# An antibody Fv against a rhodanese domain-containing protein

The starting design is an antibody Fv that sits against a largely helical face of a rhodanese domain-containing protein from Actinomycetota. Structures and binding effects alike come from computed models of the complex, not from measurement.

Target: MALGINNSPSIEPEQLEKLIQDGFKLIDVREQDEWNAGHHKSAEHIPMGMITDNMNKFKDSEKYIFVCRSGARSGRVTNFIASQDIESYNLSGGMKELQNFTEKIFNSEGNPGQII

Starting design: VH: EVQLVQSGAEVKKPGSSVKVSCKASGYTFDLYPYHWVRQAPGQGLEWIGYILEFLDVTKYAQKFQGRVTLTSDKSTSTAYMELSSLRSEDTAVYYCARGGGRNQALAVWGQGTTVTVSS VL: DIQMTQSPSSLSASVGDRVTITCRASEHIENYLSWYQQKPGKVPKLLIYNAKKLQEGVPSRFSGSGSGTDFTLTISSLQPEDVATYYCQHNYNSPLTFGQGTRLEIK

Numbering is sequential along each chain; binder residues are marked VH or VL, and unmarked residues are the target's. In CDR-H2, VH L52, F54 and L55 gather around F80, while VH D56 forms a salt bridge with R76. From CDR-H3, VH R102 reaches D60 and Q84. The VL loops meet a polar stretch around D53 and N56. Each variant is compared with the parent sequence, the best design up to that point.

## CDR-H2 and the target helices

VH Y50W + D56E replaces a tyrosine that rests on T52 and hydrogen-bonds to D53, along with the aspartate paired with R76. Predicted binding is sharply reduced, and the complex cannot be modelled with confidence. The larger ring may crowd the interface, or the longer acid may misplace its charge.

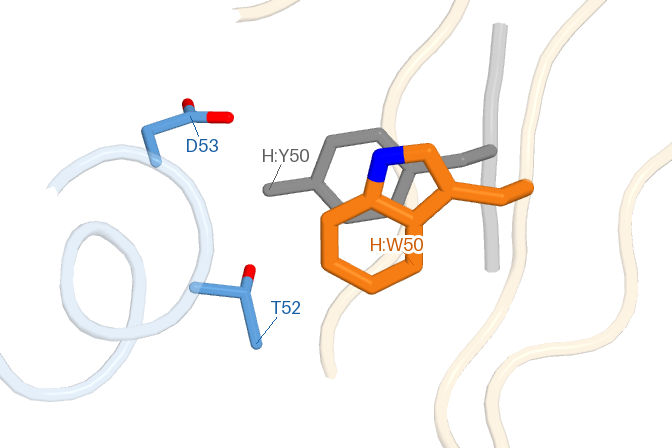
VH Y50W beside target T52 and D53, with the old side chain gray, the new one orange and target residues blue. Only one of the repeated predictions is pictured each time, with dashes for its possible hydrogen bonds; the text counts only contacts that most of the models share.

VH F54I exchanges a ring lying against R76, N79 and F80. Predicted binding is improved, and this becomes the parent sequence. Isoleucine gives up N79 but keeps the other contacts, including a backbone hydrogen bond to R76, while VH Y50 moves its hydrogen bond from D53 to T52. A smaller hydrophobe may let the loop seat more comfortably.

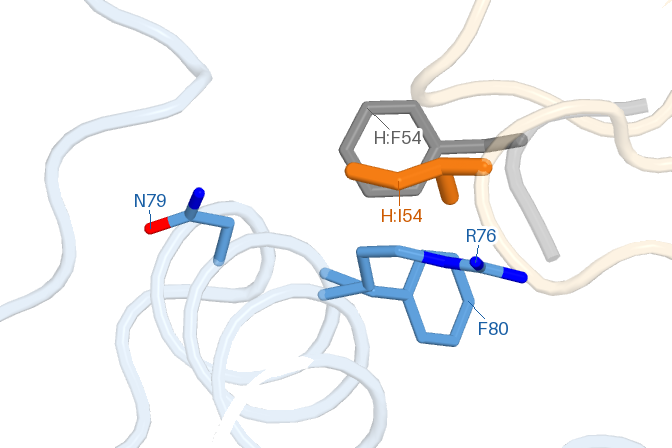
VH F54I with target R76, N79 and F80.

VH L55F + VL S94Y alters a leucine nestled among M48, I51, R76, V77 and F80, and a serine whose side chain and backbone both hydrogen-bond to D53. The pair is predicted to be deleterious. Phenylalanine meets the same neighbors, and tyrosine lies on T52 and D53 without those bonds. VH I54 loses F80, VH D56 its salt bridge, and VH K59 its hydrogen bond to the G49 backbone, as though added bulk displaces CDR-H2.

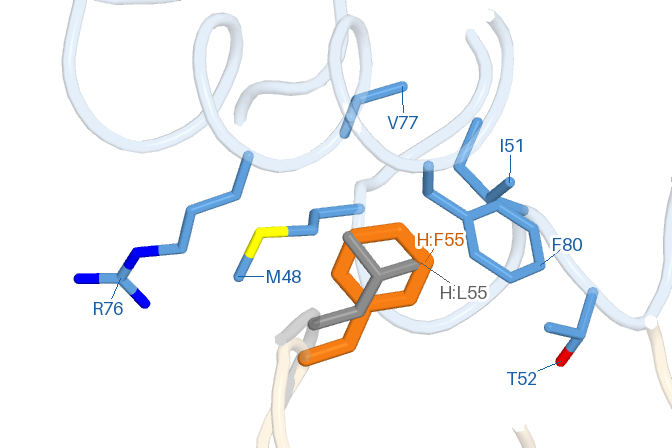
VH L55F amid target M48, I51, T52, R76, V77 and F80.

VH I54D puts an acid where isoleucine touches R76 and F80. It is predicted to diminish binding. Aspartate keeps the backbone bond and stays against R76, but forms no salt bridge and loses F80. That nonpolar contact seems the more useful option in this parent sequence.

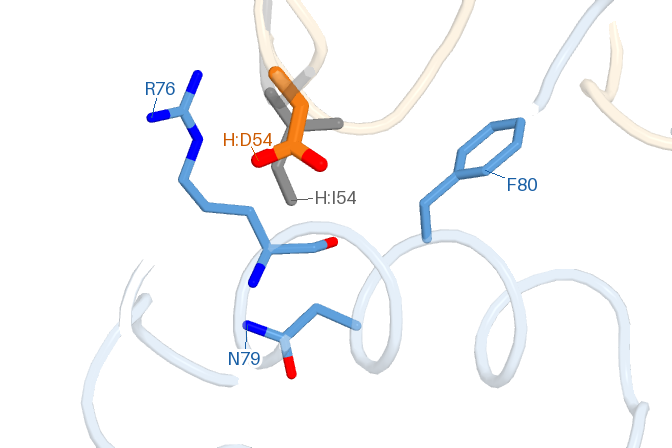
VH I54D near target R76, N79 and F80.

## The VL loops and the polar edge

VL Y32W + S94P changes the ring resting on N56 and the serine bonded to D53. Predicted binding is essentially unchanged, so the parent sequence stays. Tryptophan still covers N56, whereas proline, with neither a hydroxyl nor a backbone NH, only grazes D53. The serine's bonds appear dispensable, unless the larger ring compensates.

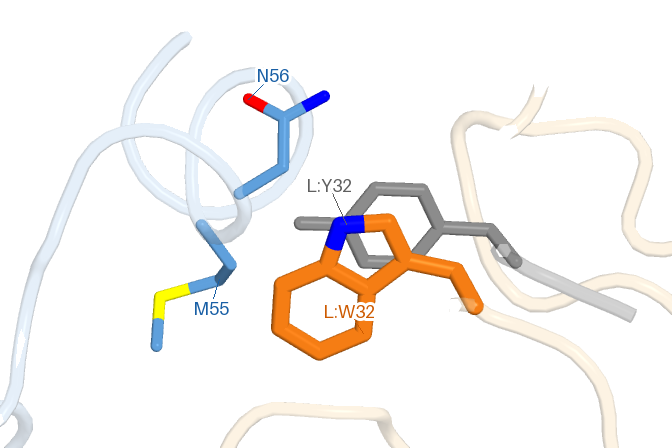
VL Y32W beside target M55 and N56.

VL S94Y now replaces that D53-bonded serine on its own. The replacement is predicted to be neutral and is not kept. Tyrosine leans on T52 instead, and VH K59 loses its bond to G49. This tolerance points to VH L55F as the likelier liability in the earlier pair.

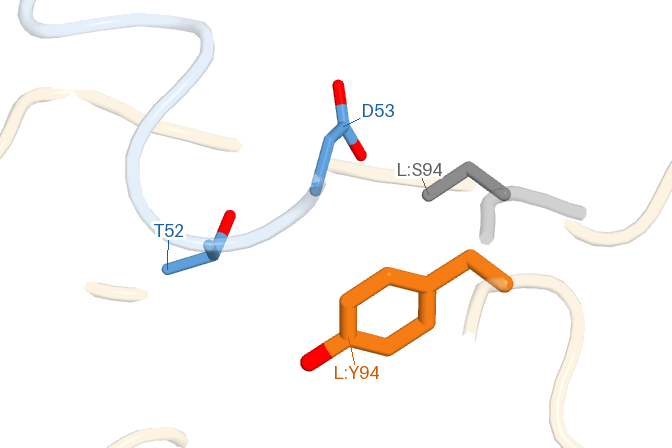
VL S94Y with target T52 and D53.

## The hydrophobic pocket and its surroundings

VH L55A shortens the side chain lying among M48, I51, R76, V77 and F80. The predicted loss of binding is large, and no reliable placement of the Fv emerges. A methyl group presumably leaves this pocket mostly empty, and as a lone replacement it marks the leucine as an anchor.

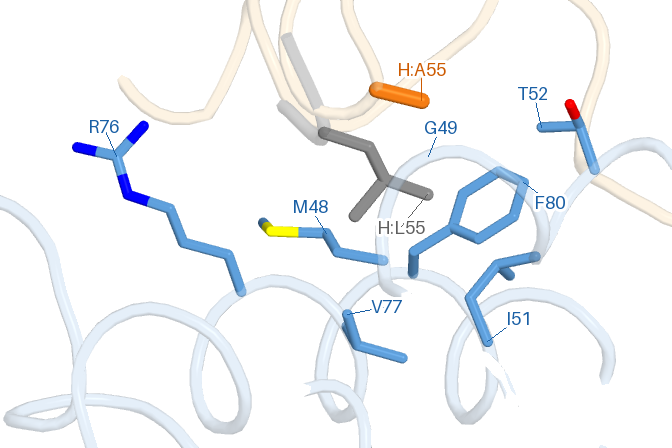
VH L55A with target M48, G49, I51, T52, R76, V77 and F80.

VH V57S + VL Y32R replaces the valine against G49 and the tyrosine against N56. Predicted binding is reduced. Arginine still reaches N56, but serine only brushes G49 and T52, and VH L55 loses contact with R76. Glycine leaves a shallow surface that a small polar residue probably covers poorly, although the arginine could also be responsible.

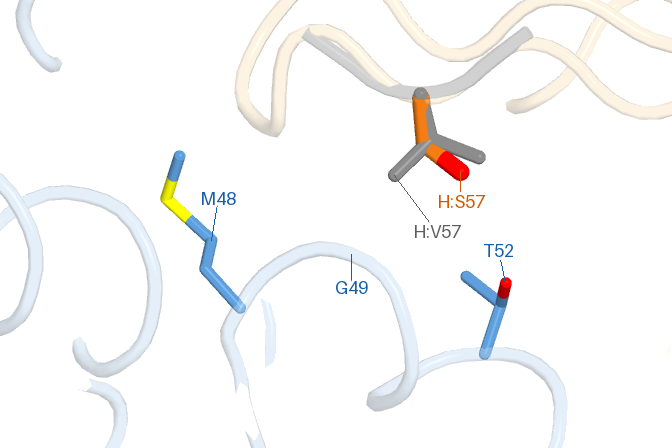
VH V57S near target M48, G49 and T52.

In VH Y50Q + R102N, the outgoing tyrosine hydrogen-bonds to T52, and the outgoing arginine pairs with D60 and holds Q84. Together the replacements are predicted to diminish binding. Glutamine scarcely reaches T52 and asparagine scarcely reaches Q84, leaving no salt bridge to D60. A new bond from VH Q104 to the T52 backbone apparently cannot offset the lost ring, charge and reach.

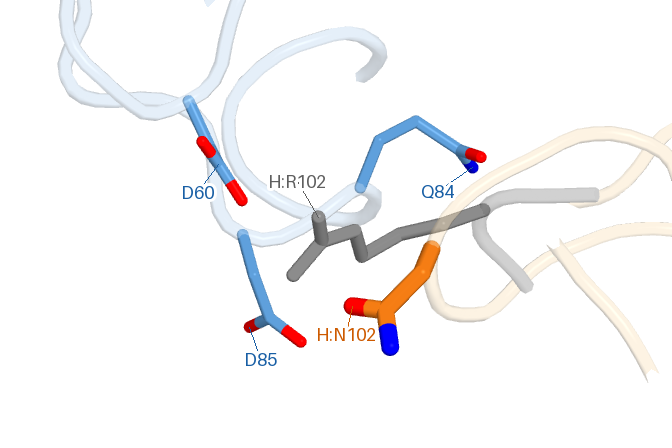
VH R102N with target D60, Q84 and D85.

## CDR-H1 and the interface rim

VH Y27R + V57I changes a tyrosine with no consistent target contact and the valine on G49. The combination is predicted to boost binding and is carried forward. Arginine likewise makes no lasting contact, while isoleucine spans both G49 and T52, and VL E30 gains a hydrogen bond to N56. Fuller nonpolar coverage is a plausible cause, though an indirect effect of the arginine cannot be excluded.

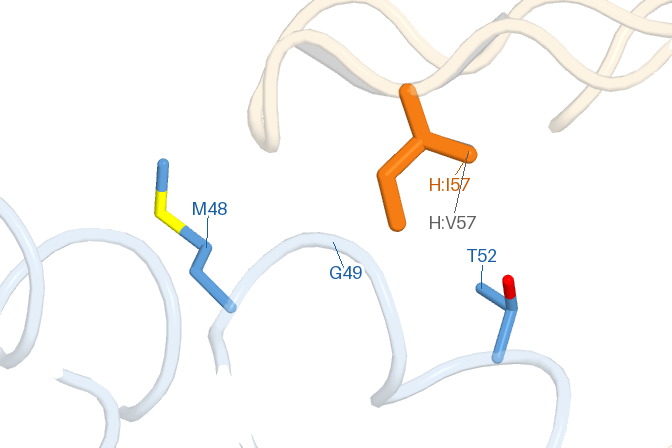
VH V57I over target M48, G49 and T52.

VH P33L + VL N93I replaces a proline that no longer touches the target consistently and an asparagine lying against D53. This variant is predicted to be beneficial, making it the new parent sequence. Leucine reaches F80, and isoleucine keeps the D53 contact. VH Y50 settles against T52 and the VH G101 backbone bonds to Q84, although VL E30 lets go of N56. Enclosing F80 more fully may help, but neither replacement is tested alone.

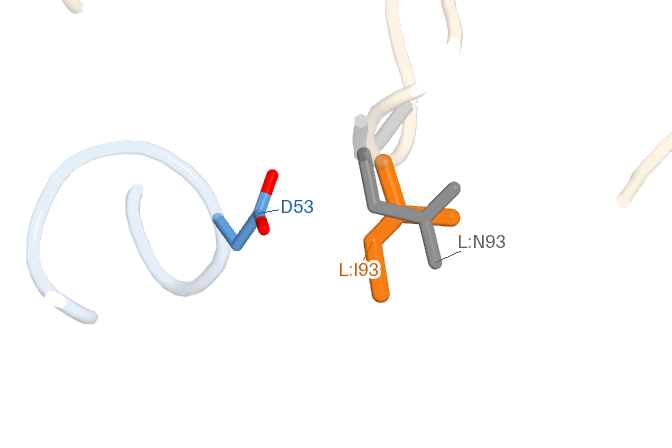
VL N93I beside target D53.

VH D30E + Y34F makes conservative changes to residues with no regular target partners. Predicted binding remains about level, and neither is retained. Glutamate just skims I5 and phenylalanine gains no stable contact, consistent with positions outside the main interface.

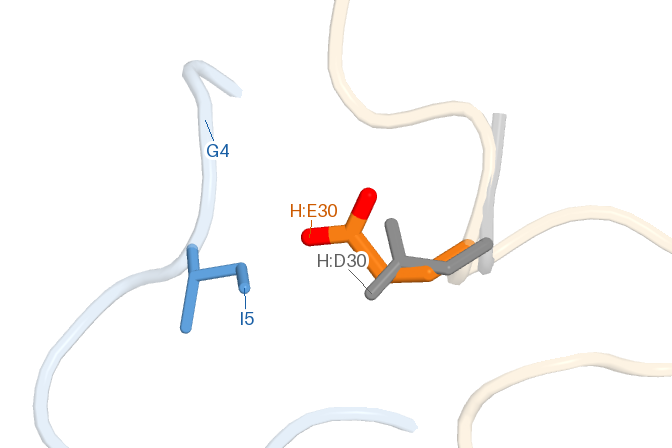
VH D30E near target G4 and I5.

## The CDR-H2 tip and the VL contacts

VH L55N + I57L replaces the pocket leucine and the isoleucine covering G49 and T52. The pair is predicted to be strongly deleterious, and the model finds no convincing binding mode. Asparagine approaches leucine in size, but burying its amide among nonpolar residues is probably costly. The altered branching at VH position 57 may contribute too.

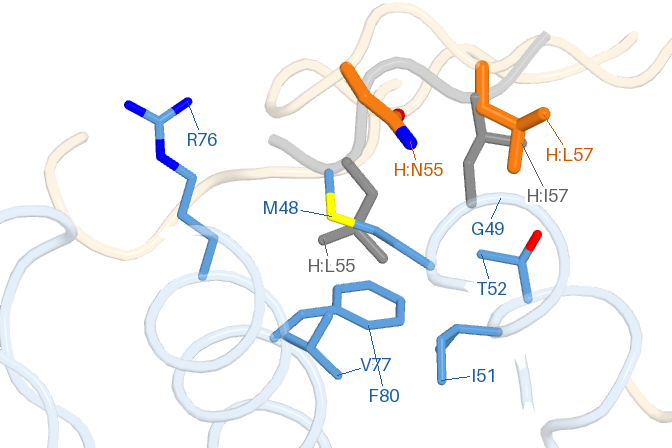
VH L55N + I57L with target M48, G49, I51, T52, R76, V77 and F80.

VH L55M + VL S94K changes the same leucine and the serine bonded to D53. Predicted binding falls. Methionine retains all the pocket neighbors, and lysine bonds to the T52 backbone rather than pairing with D53. VH I57 loses T52 and VL I93 loses D53. Flexible methionine may fit less snugly than leucine, or lysine may disturb the rim.

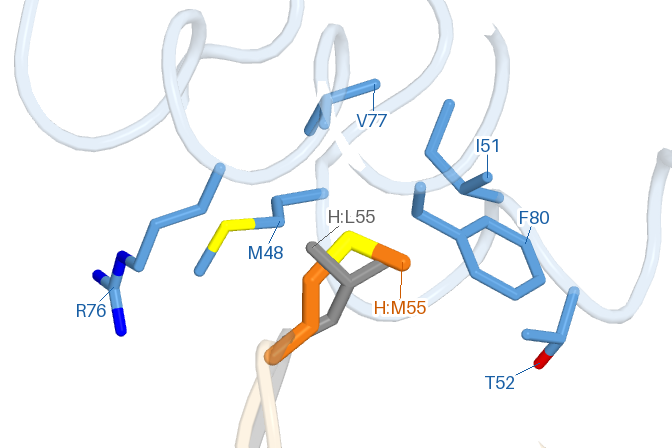
VH L55M amid target M48, I51, T52, R76, V77 and F80.

VH I54D + VL Y32H replaces the isoleucine on R76 and F80 and the tyrosine on N56. The effect is predicted to be neutral, and the parent sequence stands. Aspartate keeps only the backbone bond to R76, histidine stays on N56, and VH L31 moves against F80. With VH L33 also covering F80, the isoleucine may matter less than before, though histidine could be compensating.

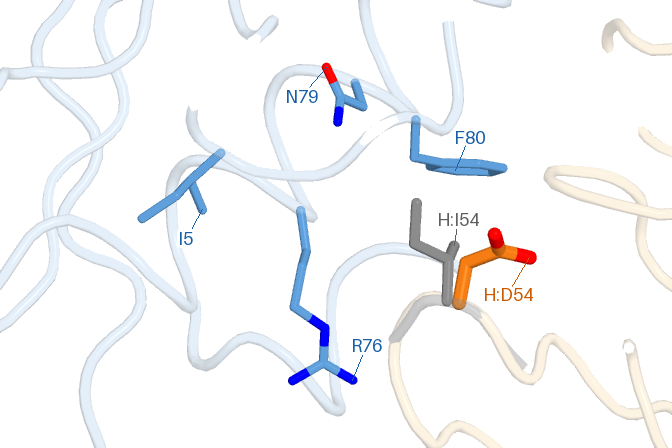
VH I54D with target I5, R76, N79 and F80.

## The assembled interface

The best design carries VH Y27R + P33L + F54I + V57I and VL N93I. Its interface is modelled confidently, and predicted binding is greatly improved over the start.

Final design: VH: EVQLVQSGAEVKKPGSSVKVSCKASGRTFDLYLYHWVRQAPGQGLEWIGYILEILDITKYAQKFQGRVTLTSDKSTSTAYMELSSLRSEDTAVYYCARGGGRNQALAVWGQGTTVTVSS VL: DIQMTQSPSSLSASVGDRVTITCRASEHIENYLSWYQQKPGKVPKLLIYNAKKLQEGVPSRFSGSGSGTDFTLTISSLQPEDVATYYCQHNYISPLTFGQGTRLEIK

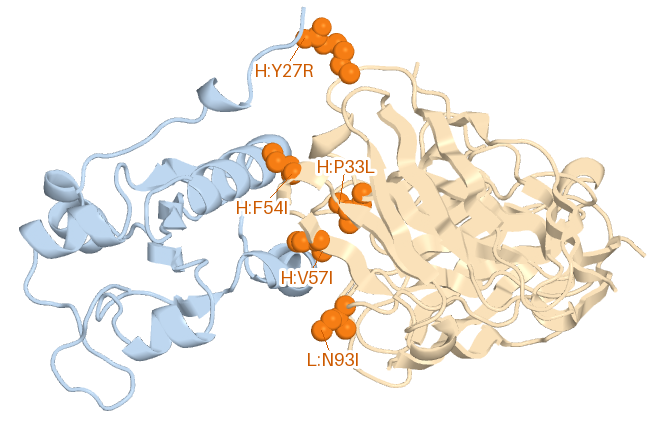
The whole final complex, with the target pale blue, the binder pale orange and side chains that differ from the start as orange spheres.

## What the target wants from a binder

Above all, the predictions favor leucine at VH 55, in the pocket formed by M48, I51, R76, V77 and F80. Around it they favor aliphatic side chains: VH L33, L52 and I54 against F80, and VH I57 across G49 and T52.

The preferred polar framework pairs VH D56 with R76, VH Y50 with T52, and VH R102 with D60 and Q84, although these residues are only varied in pairs. The VL edge is more forgiving: other rings at VL 32 and tyrosine or proline at VL 94 all occur in neutral variants.

The clearest thing to avoid is shrinking VH 55, and polar, aromatic or flexible replacements there also appear only in variants with reduced predicted binding. The predictions also caution against a small polar residue at VH 57, and against an acid at VH 54 unless F80 is well covered from elsewhere.